# A nanobody meets a SWIB domain, one side chain at a time

The starting design is a 113-residue nanobody, modelled against a SWIB domain-containing protein from Verrucomicrobiota. It sits across a patch of helices and loops, using its three binding loops (CDR1, CDR2 and CDR3) and part of its framework.

Target: MGEESSQTKTKRQPSAAFSKPVQPDEKLAAIIGHEPLPRTEITRKLWEYIRSHNLQDPAQKTFIKADDKLKEVFDGRDRVNMFEMTKLVFNHVSK

Starting nanobody: QVQLQESGGGLVQAGGSLRLSCAASGNIVSIYIMGWYRQAPGKEREFVAAIFSDGSTEYADSVKGRFTISRDNAKNTVYLQMNSLKPEDTAVYYCASPELLYWGQGTQVTVSS

The two are predicted to dock like this:
Amino acid sequence: MGEESSQTKTKRQPSAAFSKPVQPDEKLAAIIGHEPLPRTEITRKLWEYIRSHNLQDPAQKTFIKADDKLKEVFDGRDRVNMFEMTKLVFNHVSK
Amino acid sequence: QVQLQESGGGLVQAGGSLRLSCAASGNIVSIYIMGWYRQAPGKEREFVAAIFSDGSTEYADSVKGRFTISRDNAKNTVYLQMNSLKPEDTAVYYCASPELLYWGQGTQVTVSS
């Protein structure tokens, strides 16, 4: 019998992982530029883009309505929940 | 560099109330969006509530009128007041911010009939 406590995920210190620059791919770079950036900066730039282009659904502000550029990052989806959006976005970076 | 930690879960009878807390290890005042979501065993994680920096809030239809999200910037804490709890509210509740990419370990809420 394996030890269940030893198989639980180790709590990771997110600040170290989020300060390391990552490289946006071409789809994400169309929105935030090609400069390698920490994940927190990518998220900040993405939200500036979303707000400046009025991409939140006015009927339900927790949803983002993708424009053509964001649709590429959202794997073709027109509308995503903002709490799921970050998972989709970070499929478009590399170290 | 914000870390999030949920608390306040537990076992409660249907119709009862619980207040969840999400303590941040950093300043949340500049964070535009804080929220709660939950995951029941064998189900996908679902959105529960969000609070924006301007004080506006949004809720999932399943909790609207029963749950209230709030934030206390002086305490770096977001709250979820859960009233009129039902067995279908049983889940692990997670605090998150889509801007910070951080979430907590979750807190278990169990509602018995």

Numbering is sequential along each chain, not an antibody scheme. In the nanobody's CDR2, Phe52, Asp54, Ser56 and Glu58 gather around the target's Lys61. Ile33 in CDR1 and Pro98 in CDR3 rest against the target's Trp47 and Met82. Further along CDR3, Glu99 forms a salt bridge with the target's Arg51, while Leu101 and Tyr102 meet the target's Phe18.

Every structure and every change in binding described here is computed, not measured. Each variant makes one substitution in the running best, which at first is the starting design.

## The edges of CDR3 and CDR1

Changing tyrosine 102 to phenylalanine neither helps nor hurts predicted binding. Without its hydroxyl, the ring still lies against the target's Phe18 but loses the target's Pro14, which suggests that this contact adds little. Tyr102 stays.

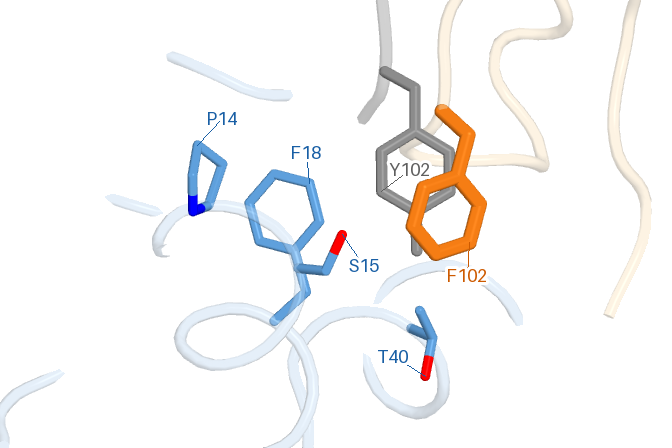
Tyrosine 102 (gray) to phenylalanine (orange), with the target's Pro14, Ser15, Phe18 and Thr40 in blue. The close-ups each come from a single predicted structure, whose polar contacts are dashed; the text follows the consensus of the predictions, so the two can differ.

Methionine 34 to leucine seems to leave predicted affinity intact. The methionine only grazes the target's Phe83, and leucine makes no lasting contact. The nanobody's Phe52 also loses touch with the target's Met82, at no apparent cost. The starting design remains the running best.

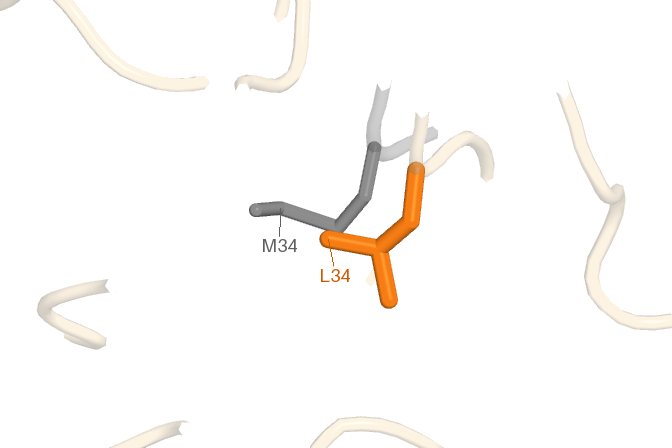
Methionine 34 to leucine, with no target residue near enough to draw.

Between the running best and the leucine 100 to methionine variant, the better predicted binder is the variant. Both side chains merely brush the target, leucine at its Phe18 and methionine at its Thr40. The pose shifts, however: the nanobody's Tyr32 gains a hydrogen bond to the target's Gln56, and the backbone of its Glu99 gains one to the target's Thr43, while its Phe52 leaves the target's Met82. The benefit may therefore be indirect. Met100 is carried forward.

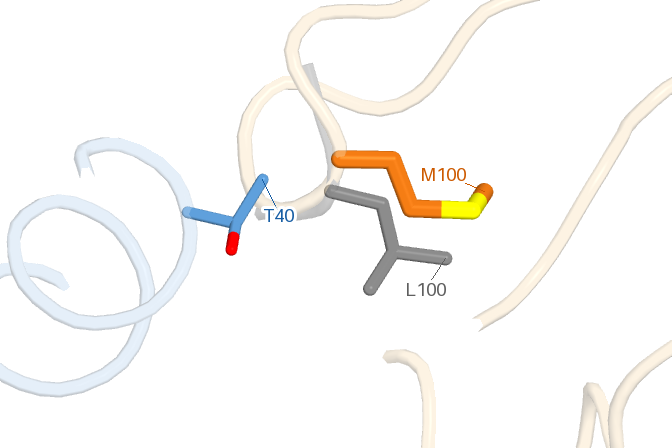
Leucine 100 to methionine, beside the target's Thr40.

## Around the target's Met82

Modelled with the target, the isoleucine 33 to tyrosine variant appears to be a weaker binder. Isoleucine fits against the target's hydrophobic Trp47 and Met82, whereas the variant cannot be placed reliably. The large phenol ring may be too bulky here, and it is not kept.

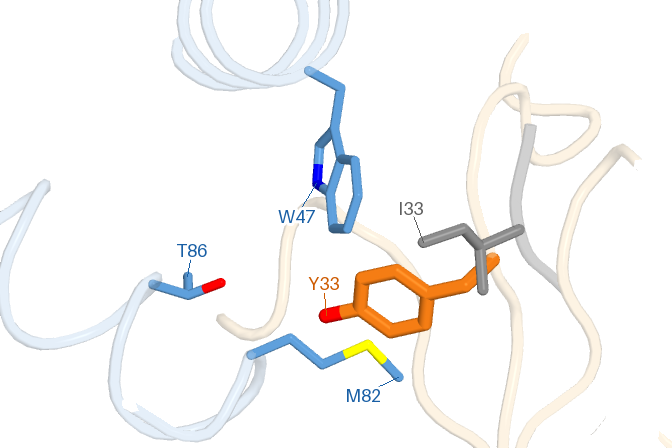
Isoleucine 33 to tyrosine, with the target's Trp47, Met82 and Thr86.

Changing alanine 50 to serine hurts predicted binding badly. Alanine's methyl group just reaches the target's Thr62 and Met82. With serine there is no dependable pose, so contacts cannot explain the loss, though burying a hydroxyl without a partner is often costly. Ala50 stays.

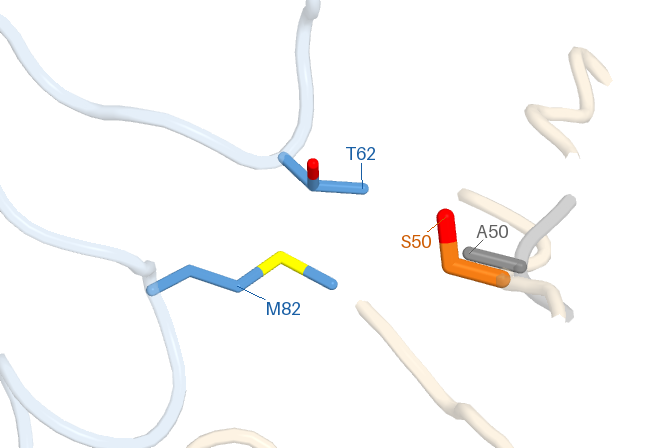
Alanine 50 to serine, near the target's Thr62 and Met82.

Isoleucine 33 to proline seems to enhance computed affinity. Proline gives up the target's Trp47 and only skims its Met82. In a shifted pose, the nanobody's Tyr32 lets go of the target's Arg51 and Gln56, while the nanobody's Ala96 settles onto the target's Phe83. These contacts hardly explain a gain, but alongside the tyrosine result they suggest that a compact, rigid residue suits this loop. Pro33 joins Met100 in the running best.

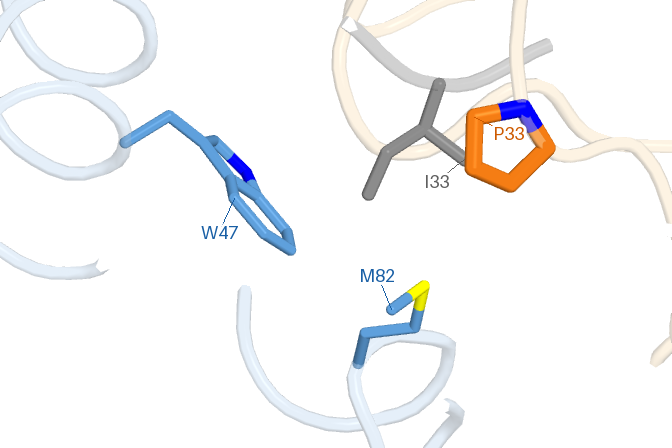
Isoleucine 33 to proline, with the target's Trp47 and Met82.

## The middle of CDR3 and the ring in CDR2

Between the running best and the glutamate 99 to phenylalanine variant, the stronger predicted binder is the running best. Glutamate lies along the target's Trp47 and pairs its negative charge with the target's Arg51. Phenylalanine trades both for contact with the target's Thr43, which probably cannot repay the lost salt bridge.

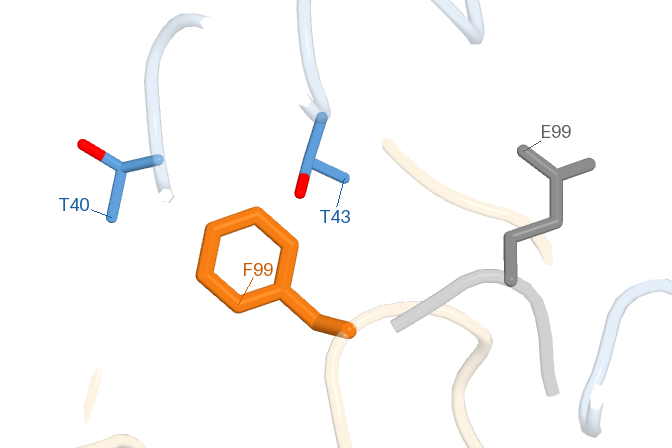
Glutamate 99 to phenylalanine near the target's Thr40 and Thr43, with the old binder laid onto the new pose.

In the modelled complex, the methionine 100 to proline variant looks like a far weaker binder. Met100 has no persistent target contact by now, yet the variant finds no convincing pose. The backbone is a likely cause, since proline restricts its angles and removes its amide hydrogen. Met100 stays.

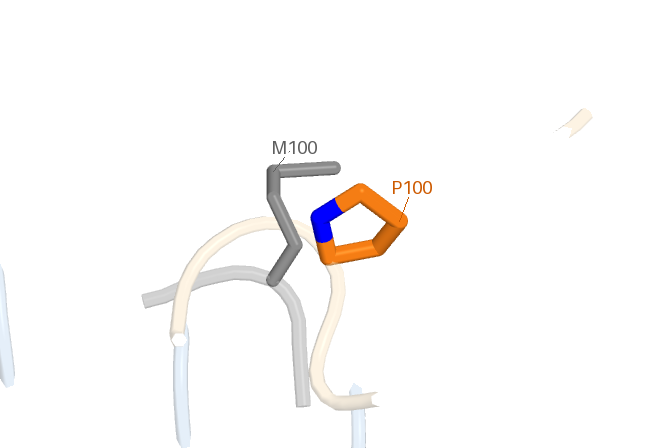
Methionine 100 to proline, laid onto the earlier design's pose, with no target residue near enough to draw.

Changing phenylalanine 52 to tyrosine sharply reduces predicted binding. The phenylalanine ring nestles among the target's Lys61, Thr62 and Met82, and adding a hydroxyl leaves the nanobody's placement uncertain. There may be neither room nor a partner for a polar group at the ring's tip. Phe52 is retained.

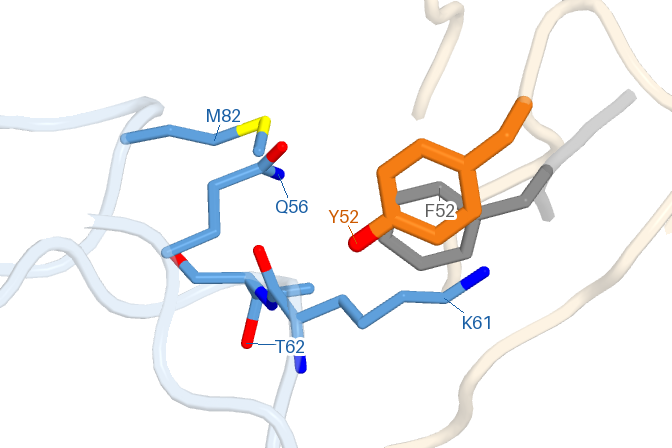
Phenylalanine 52 to tyrosine, with the target's Gln56, Lys61, Thr62 and Met82.

## CDR3 against the target's helices

Leucine 101 to tyrosine is predicted to enhance affinity. Both side chains touch the same target residues: Phe18, Arg39, Thr40, Thr43, Thr86 and Phe90. With the partners unchanged, the difference may lie in fit, as a broad ring with a polar tip suits a site mixing aromatic and polar groups. The running best now carries Pro33, Met100 and Tyr101.

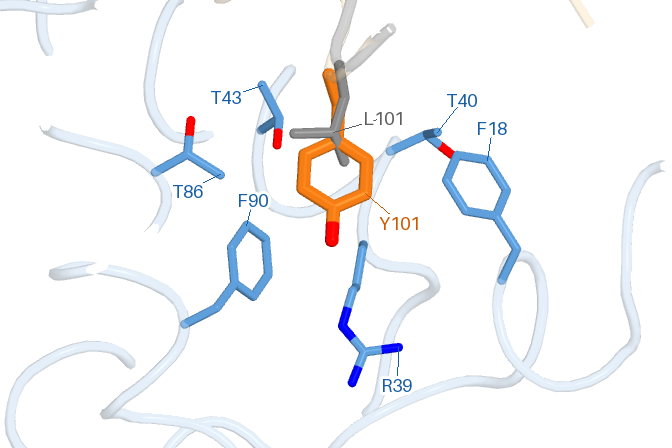
Leucine 101 to tyrosine, among the target's Phe18, Arg39, Thr40, Thr43, Thr86 and Phe90.

Set against the proline 98 to asparagine variant, the running best is by far the better predicted binder. Proline presses on the target's Met82 and Phe83. Asparagine gives up the latter but hydrogen-bonds to the target's Trp47 and Met82 backbone. The pose shifts, and the nanobody's framework residue Phe47 loses its packing against the target's Asn81 and Phe83 and its backbone hydrogen bond to the target's Glu84. The new bonds apparently cannot compensate.

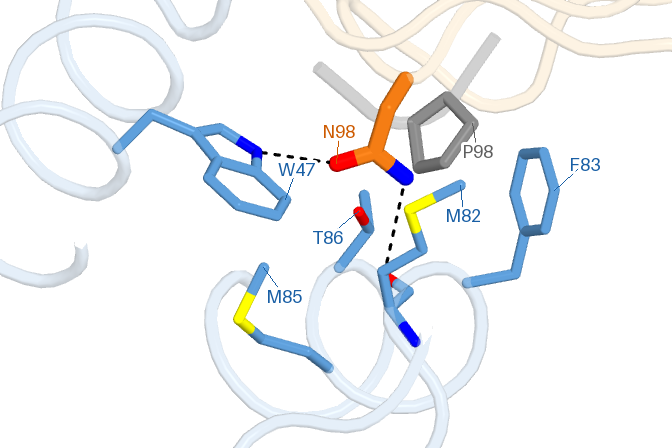
Proline 98 to asparagine, with the target's Trp47, Met82, Phe83, Met85 and Thr86.

Modelled with Tyr101 now in place, the glutamate 99 to phenylalanine variant appears to bind far more weakly. The ring reaches the target's Thr43, Trp47 and Met85, but the salt bridge to the target's Arg51 is gone. The nanobody also moves, and its Phe47 loses the same contacts as in the previous variant. In both backgrounds, hydrophobic contact seems a poor exchange for the charge pair. Glu99 stays.

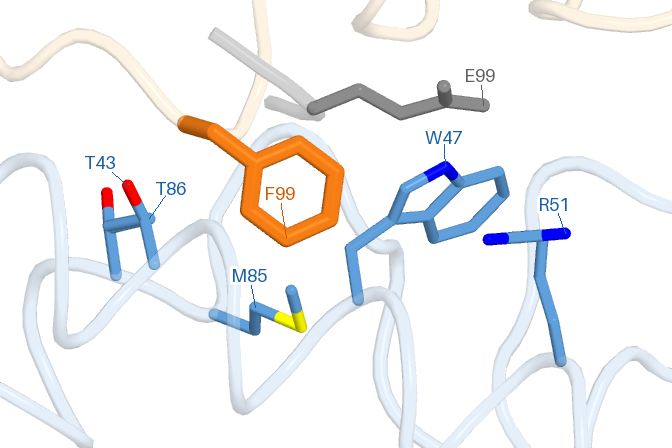
Glutamate 99 to phenylalanine, with the target's Thr43, Trp47, Arg51, Met85 and Thr86.

## Charges near the target's Lys61 and Arg39

Changing glutamate 58 to lysine greatly harms predicted binding. Glutamate lies along the target's loop from Gln60 to Thr62, hydrogen-bonding to that loop's backbone at Lys61 and Thr62 and to its Thr62 side chain. The variant has no trustworthy pose, plausibly because lysine cannot accept those bonds and brings a positive charge near the target's Lys61. Glu58 remains.

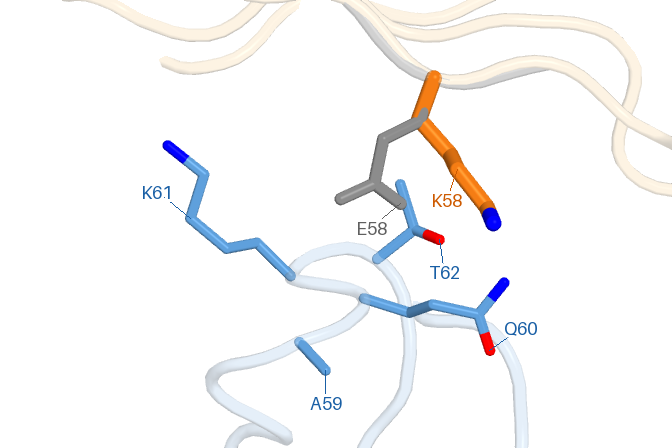
Glutamate 58 to lysine, laid onto the earlier design's pose, with the target's Ala59, Gln60, Lys61 and Thr62.

Tyrosine 101 to arginine seems to diminish computed affinity. Of tyrosine's broad packing, only the contact with the target's Thr86 survives, and the new positive charge sits close to the target's Arg39. Repulsion and the missing ring may together drive the accompanying shift, which pulls the nanobody's Phe47 off the target's Asn81, Phe83 and Glu84. Tyr101 is kept.

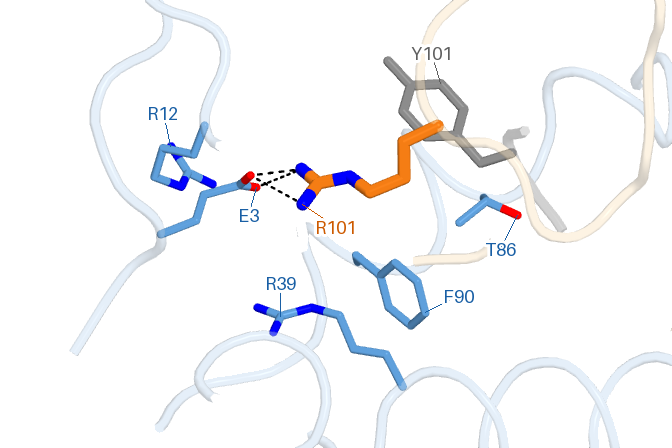
Tyrosine 101 to arginine near the target's Arg39, Thr86 and Phe90, with the old binder laid onto the new pose.

When modelled with the target, the aspartate 54 to phenylalanine variant looks like a much weaker binder. Aspartate makes a salt bridge with the target's Lys61, which an uncharged ring cannot do. No reliable pose emerges, suggesting that this pairing helps to anchor CDR2. Asp54 stays.

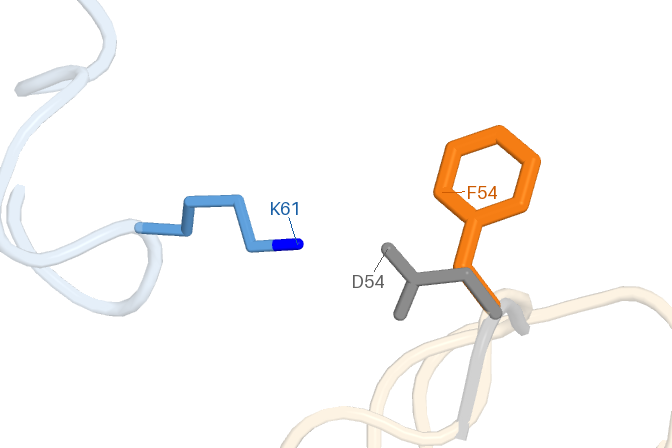
Aspartate 54 to phenylalanine, laid onto the earlier design's pose, beside the target's Lys61.

## Beside the target's Phe90 and Phe83

Between the running best and the methionine 100 to proline variant, both now carrying Tyr101, the running best is predicted to bind far better. Proline touches the target's Phe90, whereas methionine has no regular partner. But the pose changes, bringing new CDR1 contacts while the nanobody's Phe47 loses the target's Asn81, Phe83 and Glu84. Again, the likely problem is what proline does to the shape of CDR3.

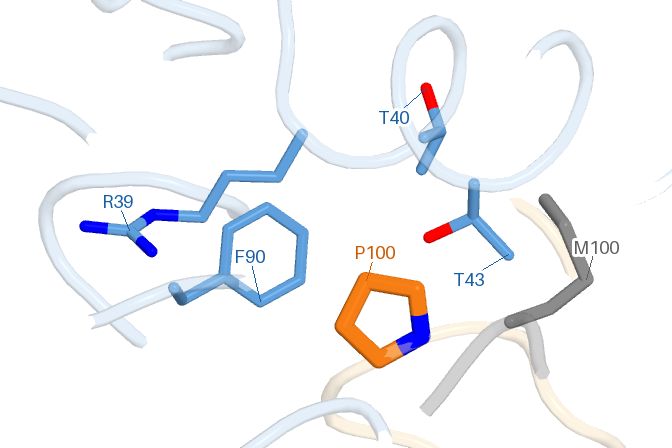
Methionine 100 to proline near the target's Arg39, Thr40, Thr43 and Phe90, with the old binder laid onto the new pose.

The alanine 50 to methionine variant, modelled in the complex, appears to be a far weaker binder. Alanine by now rests against the target's Phe83, and methionine extends to the target's Thr62 and Met82 as well. The nanobody's Tyr37 also gains contact with the target's Phe83, but the backbone bond from the nanobody's Phe47 to the target's Glu84 disappears. Together with serine, this points to a space suited to a small, nonpolar residue. Ala50 stays.

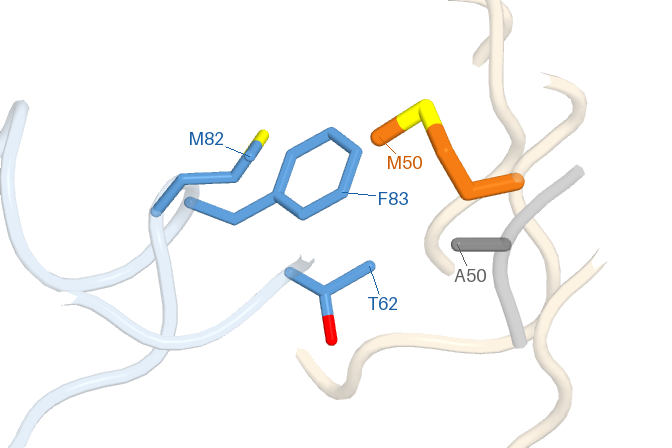
Alanine 50 to methionine, with the target's Thr62, Met82 and Phe83.

## The whole interface

The best design overall combines isoleucine 33 to proline, leucine 100 to methionine and leucine 101 to tyrosine. It is predicted to bind far better than the starting design, although confidence in its modelled interface is only moderate.

Final nanobody: QVQLQESGGGLVQAGGSLRLSCAASGNIVSIYPMGWYRQAPGKEREFVAAIFSDGSTEYADSVKGRFTISRDNAKNTVYLQMNSLKPEDTAVYYCASPEMYYWGQGTQVTVSS

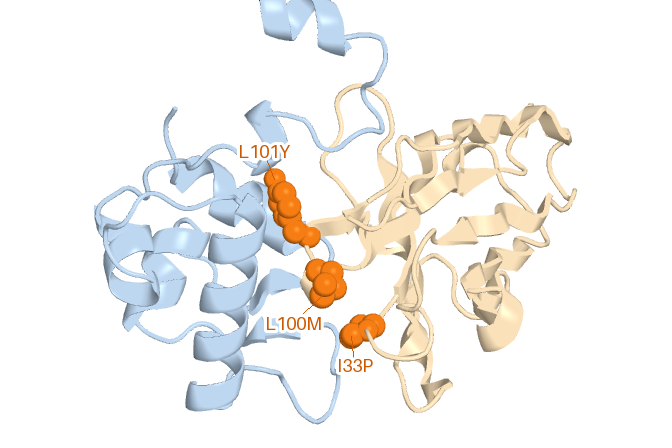
The final complex, with the target in pale blue, the nanobody in pale orange, and its Pro33, Met100 and Tyr101 side chains as orange spheres.

For this target, the predictions favor a binder that meets positive charges with acidic side chains: Asp54 for the target's Lys61 and Glu99 for its Arg51, with the binder's Glu58 hydrogen-bonding to the target's loop at Lys61 and Thr62. They favor a plain phenylalanine at binder position 52 beside that loop, and nonpolar packing on the target's Phe83 from the binder's Phe47, Ala50, Ala96 and Pro98. At binder position 101, tyrosine suits the helical site around the target's Phe18 and Phe90 better than leucine or arginine. The binder's Pro33 and Met100 are preferred despite making little contact, perhaps because they shape their loops.

On the binder, the predictions argue against losing those acidic groups, placing positive charge at 58 or 101, adding a hydroxyl at 50 or 52, adding bulk at 33 or 50, and using asparagine at 98 or proline at 100. They also advise caution about new contacts that come at the framework's expense: every variant seen to lose the bond between the binder's Phe47 and the target's Glu84 is predicted to bind more weakly.